Target, a bacterial (2Fe-2S) ferredoxin domain-containing protein: MAPPLKAIGAEWQGAVLVCGKCTKKVGGGFGKKARTPLAKLLRKLLGLKKGRKAPLGIVETRCLGLCPKNAVAMIDARRPDQWLVVPKGADVAELAARIARVP

Starting nanobody, numbered sequentially like the target: EVQLVESGGGLVQAGGSLGLSCSASGLISRIVYAGWYRQAPGKQREFVARILKNGDTKYADTVKGRFTISRDNAKNTVYLQMNSLKPEDTAVYYCSSDIFGLGEYWGQGTLVTVSS

Folding the sequences together gives this model.
Amino acid sequence: MAPPLKAIGAEWQGAVLVCGKCTKKVGGGFGKKARTPLAKLLRKLLGLKKGRKAPLGIVETRCLGLCPKNAVAMIDARRPDQWLVVPKGADVAELAARIARVP
Amino acid sequence: EVQLVESGGGLVQAGGSLGLSCSASGLISRIVYAGWYRQAPGKQREFVARILKNGDTKYADTVKGRFTISRDNAKNTVYLQMNSLKPEDTAVYYCSSDIFGLGEYWGQGTLVTVSS
Repeated sequence: MAPPLKAIGAEWQGAVLVCGKCTKKVGGGFGKKARTPLAKLLRKLLGLKKGRKAPLGIVETRCLGLCPKNAVAMIDARRPDQWLVVPKGADVAELAARIARVP
Repeated sequence: EVQLVESGGGLVQAGGSLGLSCSASGLISRIVYAGWYRQAPGKQREFVARILKNGDTKYADTVKGRFTISRDNAKNTVYLQMNSLKPEDTAVYYCSSDIFGLGEYWGQGTLVTVSS
């Protein structure tokens, strides 16, 4: 007999999935020295703590199946049919502002 | 149940300064984007400035060097300091905030009139 599922409350209003393989291939890729991973920089810019009490989850995933050159694939799970390709060195503050405004 | 209230608008002569504030109630600690927008009569609303929760700022080219956005999270308030005002800055100024995908919240607007 399998144990029953337990639901645990969380405050995530959405999730952003960032390709970990892409991140490694670009050597982090972002920030002043192009060495900061996209997920880390987004979390810093949006003031997000890790854990279920954050208002938005940012998750670094295994390969998403899109392998762009010199860029990182990401998905805003609130709009999962529109993947984003974020070039190495892009203005992550503007991406963060875009993510903050998605309904 | 977030409410945004702008204040500080008024009449000012060209070259002068004016400080706007936007007081927020409700879930202010979850606001990760705050911005100021303006709309002149007969024109489209345009972006003025925004500030992210970590303090990162961006300005429209037309206001760079003259306007400064800031936020005070302890007071639940976002500010727009406007210096070297021009008649072209005349508009209703709106405060806007976003709570992570829950939607946009807007204030009622405060009128800024810059006379020549």

All structures and binding outcomes here are computed predictions, not measurements.

## G101→L in CDR3

Problem: The starting binder has no reliable pose, so G101's contacts are unknown. What is G101→L likely to do to binding?

Solution: Likely diminish it. The pose stays uncertain, though leucine may be too bulky here.

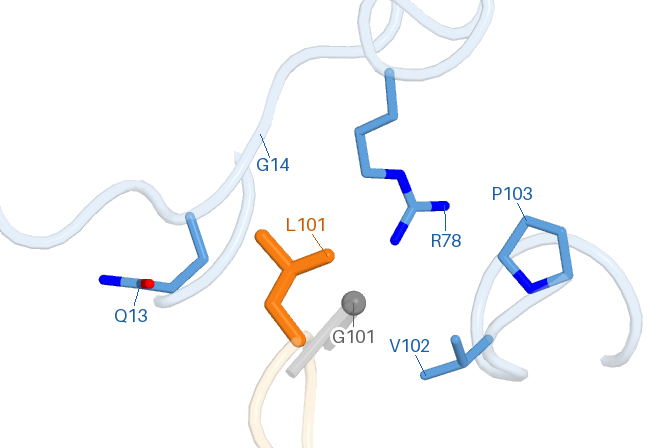
G101→L with target Q13, R78 and V102; close-ups show the old side chain gray, the new orange and target residues blue. Throughout, dashed lines are the polar contacts of just the one model drawn; the text goes by what most predictions agree on, which may be fewer bonds.

## G101→N in CDR3

Problem: With the same glycine still unplaced, is the G101→N variant predicted to bind more tightly than the starting design?

Solution: No, about as tightly, and no clear pose emerges. Glycine seems replaceable, but the mutation is not kept.

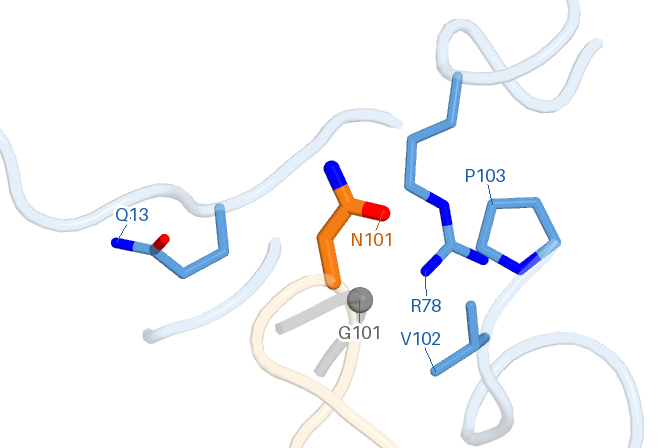
G101→N with target Q13, R78 and V102.

## D98→R in CDR3

Problem: The binder's D98 has no established partner. Is D98→R predicted to be a help, a hindrance or neither?

Solution: A hindrance. There are no dependable contacts to explain it, but a long, positive side chain may suit this site poorly.

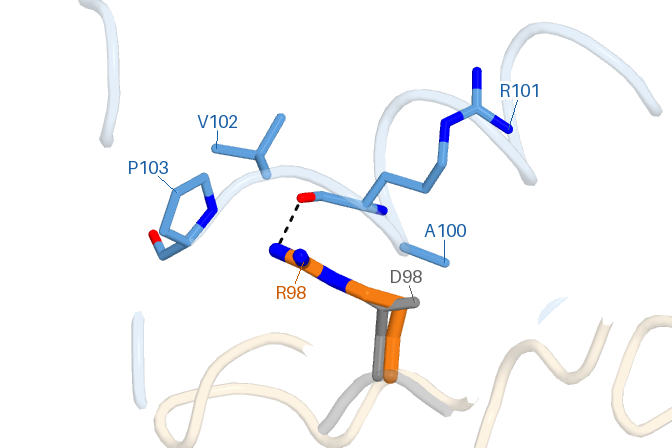
D98→R with target A100 and R101.

## Y33→T in CDR1

Problem: What the binder's Y33 touches is not yet clear. Would the Y33→T variant be expected to bind less well than the starting design?

Solution: Yes, less well. Its placement is unresolved, though losing the ring's broad surface could matter.

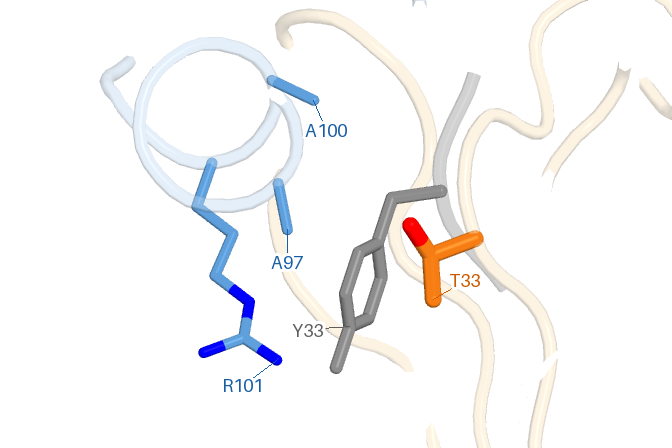
Y33→T with target A97, A100 and R101.

## F100→Y in CDR3

Problem: F100→Y adds a hydroxyl to a binder ring whose contacts are undetermined. What is it likely to do to binding?

Solution: Likely weaken it. The pose remains doubtful; perhaps the hydroxyl is costly to bury.

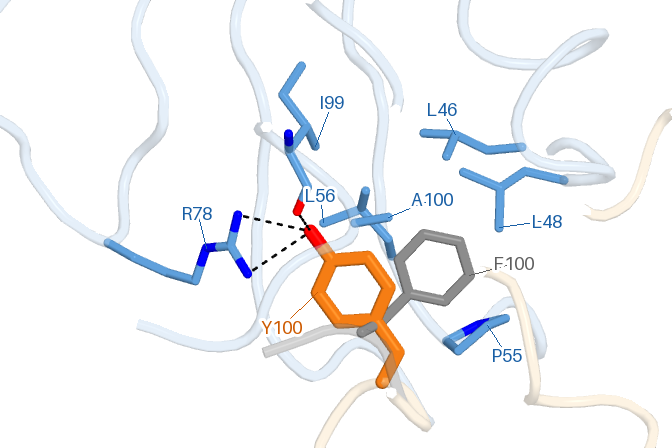
F100→Y with target L46, L48, P55, L56 and A100.

## R50→K in CDR2

Problem: The binder's R50 has no known contacts yet. Is the R50→K variant predicted to bind more tightly than the starting design?

Solution: No, less tightly, again without a trustworthy pose. Both residues are positive, so arginine's reach or hydrogen bonding may count.

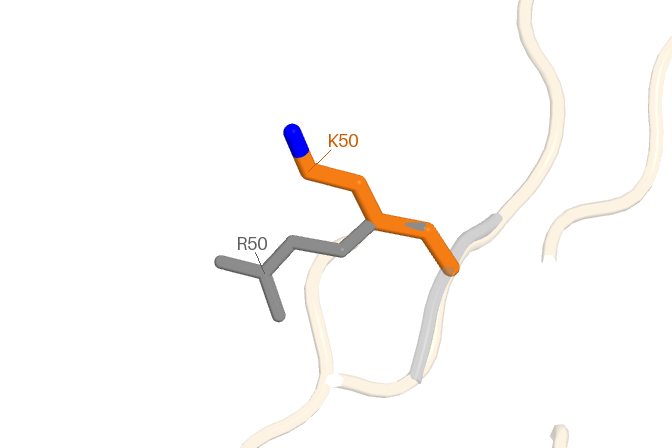
R50→K, with the old binder overlaid on the new pose and no target residue near enough to draw.

## Y33→N in CDR1

Problem: The binder's Y33 still has no defined partner. Should Y33→N help predicted binding, hinder it or do neither?

Solution: Hinder it. No contacts can be assigned, but a second small polar replacement faring poorly suggests the ring is useful.

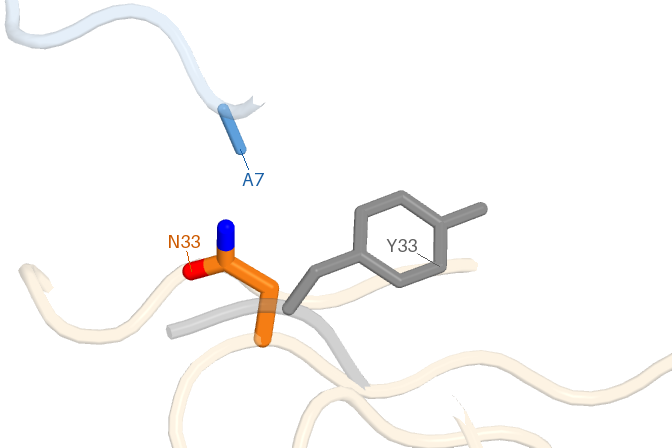
Y33→N with target A7, the old binder overlaid on the new pose.

## N54→I in CDR2

Problem: The contacts of the binder's N54 are uncertain. Would the N54→I variant be expected to bind less well than the starting design?

Solution: Yes, less well. The model offers no firm pose, though a branched, nonpolar residue may fit this loop badly.

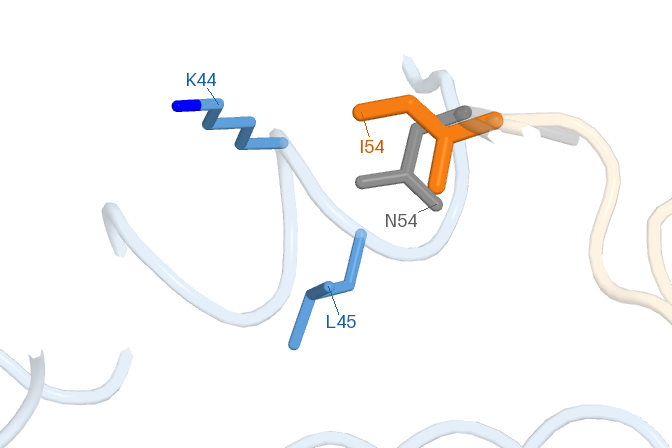
N54→I with target K44 and L45.

## N54→S in CDR2

Problem: N54→S puts a smaller polar residue at the same unplaced position. What is it likely to do to binding?

Solution: Likely enhance it, and a confident pose appears. S54 rests against target L45 and hydrogen-bonds to its backbone through both side chain and main chain. A short hydroxyl side chain plausibly allows a closer approach than asparagine or isoleucine. This becomes the best design so far.

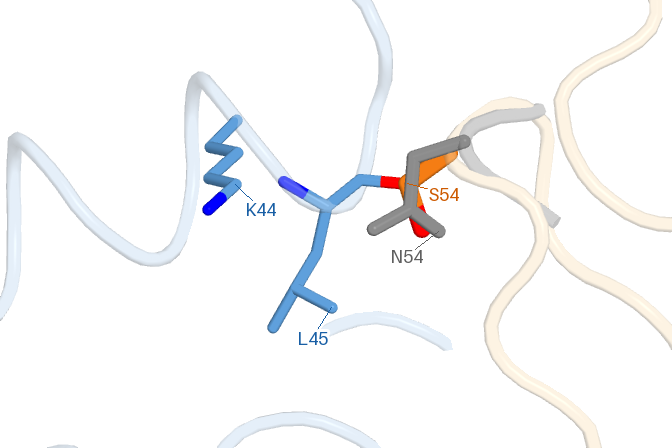
N54→S with target K44 and L45.

## Y33→D in CDR1

Problem: The binder's Y33 now lies against target A97 and R101. Is the Y33→D variant predicted to bind more tightly than the best design so far?

Solution: No, far less tightly, and the pose becomes unreliable. Aspartate might seem a match for arginine, but like threonine and asparagine it probably cannot cover this helical surface as the ring does.

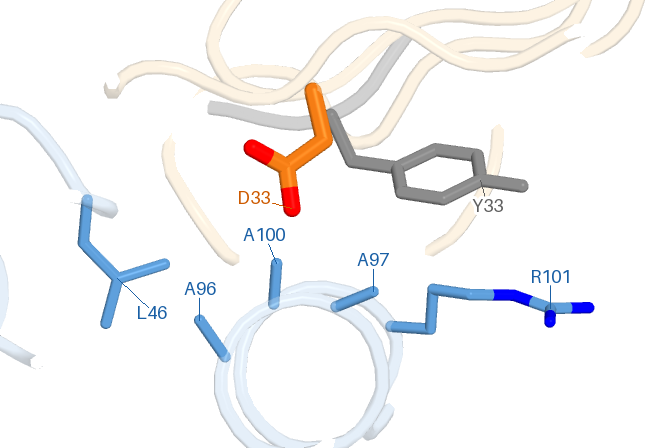
Y33→D overlaid on the earlier pose, with target A97, A100 and R101.

## K53→I in CDR2

Problem: The binder's K53 touches target G47. Is K53→I a predicted help, a hindrance or neither?

Solution: A help, and it joins N54→S. I53 sits against target L46, a natural partner for a nonpolar side chain. The binder's F100 gains contact with target L48 and backbone hydrogen bonds to target R78 and A100, while S54 loses its main-chain bond to target L45. The benefit may therefore partly reflect a shift across the interface.

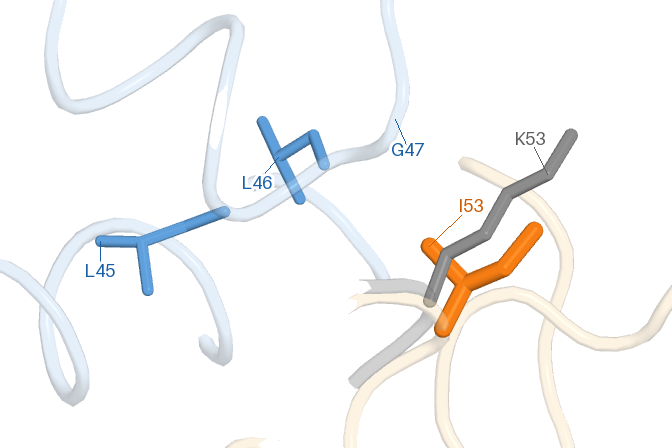
K53→I with target L45, L46 and G47.

## E104→D in CDR3

Problem: The binder's E104 makes no consistent contact with the target. Would the E104→D variant be expected to bind less well than the best design so far?

Solution: No, about as well. D104 also finds no lasting partner, which probably explains why shortening it matters little. E104 stays.

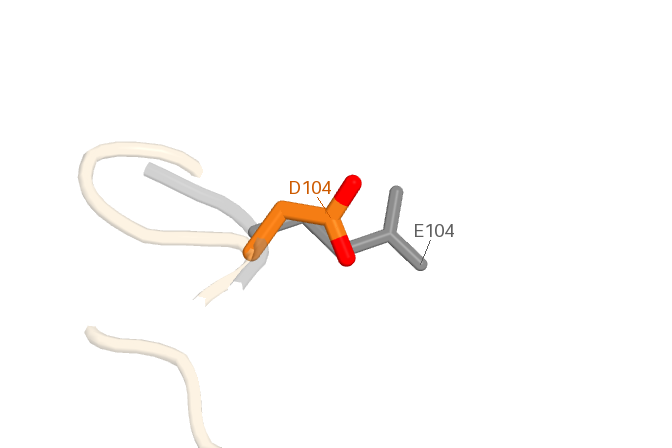
E104→D, with no target residue near enough to draw.

## D98→L in CDR3

Problem: The binder's D98 now sits against target A100 and R101. What is D98→L likely to do to binding?

Solution: Likely diminish it greatly, leaving no credible pose. With arginine also unfavorable earlier, the position may need a short polar side chain.

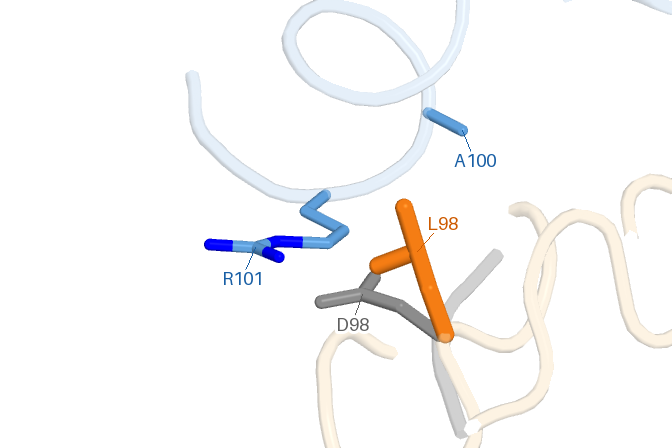
D98→L overlaid on the earlier pose, with target A100 and R101.

## D98→N in CDR3

Problem: D98→N keeps the shape but removes the charge beside target A100 and R101. Is this variant predicted to bind more tightly than the best design so far?

Solution: Yes, far more tightly, and it is carried forward. N98 touches the same residues, and the binder's V32 gains contact with target L46. The binder's R50 leaves target A97, and F100 loses its backbone bonds to target R78 and A100. These changes do not readily explain so large a gain. Possibly a neutral amide is easier to bury than aspartate while staying small and polar, unlike leucine or arginine.

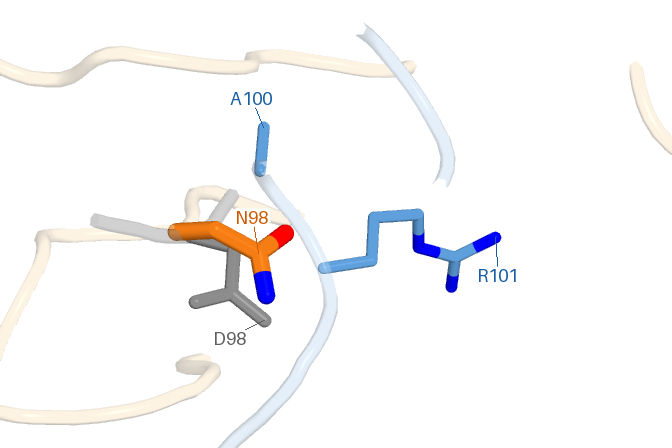
D98→N with target A100 and R101.

## I53→L in CDR2

Problem: The binder's I53 leans on target L46. What is the predicted verdict on I53→L: help, hindrance or neither?

Solution: A large hindrance, so I53 stays. L53 touches target L46 and G47, and the binder's R50 regains target A97. The added contacts do not account for the decline. Isoleucine's branching near the backbone may give a fit that neither leucine nor lysine matches.

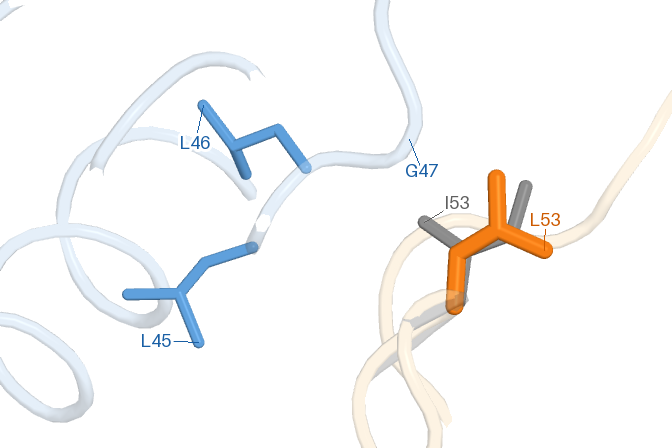
I53→L with target L45, L46 and G47.

## V32→Y in CDR1

Problem: The binder's V32 contacts target L46 and A100. Would the V32→Y variant be expected to bind less well than the best design so far?

Solution: Yes, much less well, so V32 stays. Y32 keeps target L46 and reaches P55, but both it and the binder's N98 lose target A100. The ring probably crowds a space that valine fills neatly.

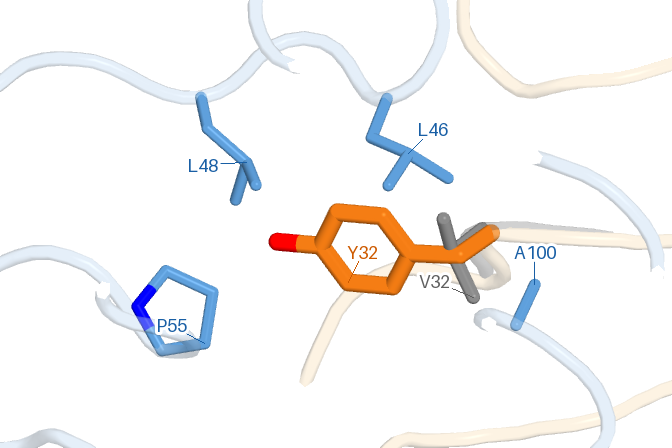
V32→Y with target L46, P55 and A100.

## What the predictions favor

The best design overall carries K53→I, N54→S and D98→N. It has a confident modelled interface and is predicted to bind far better than the start.

Final sequence: EVQLVESGGGLVQAGGSLGLSCSASGLISRIVYAGWYRQAPGKQREFVARILISGDTKYADTVKGRFTISRDNAKNTVYLQMNSLKPEDTAVYYCSSNIFGLGEYWGQGTLVTVSS

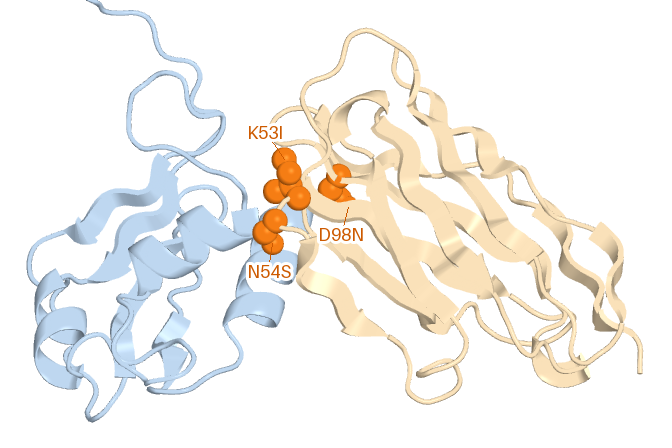
The final complex, target pale blue and binder pale orange, with side chains changed from the start as orange spheres.

The predictions favor closely fitted nonpolar groups over the target's hydrophobic patch. The binder's F100 covers target L46, L48, P55, L56 and A100, supported by a compact V32 and a branched I53 on L46. At target L45, a small hydroxyl at binder position 54 bonds to the backbone, with binder L52 and D56 alongside.

Along the target helix bearing A97, A100 and R101, they favor an aromatic ring at binder position 33 and a small, neutral, polar residue at 98. Polar partners complete the final model: binder R50 and K58 form salt bridges with target E94, while target R101 takes a hydrogen bond from binder Y37 and a salt bridge from E104. Of these, only R50 and E104 were varied, both before the final interface took shape.

The predictions argue against a large ring at binder position 32, small polar residues at 33, lysine at 50, leucine at 53, isoleucine at 54, charge or leucine at 98, tyrosine at 100 and leucine at 101. Those seen only without a reliable pose are the least understood. Even among near-identical side chains, exact shape and charge appear to matter more than extra contacts.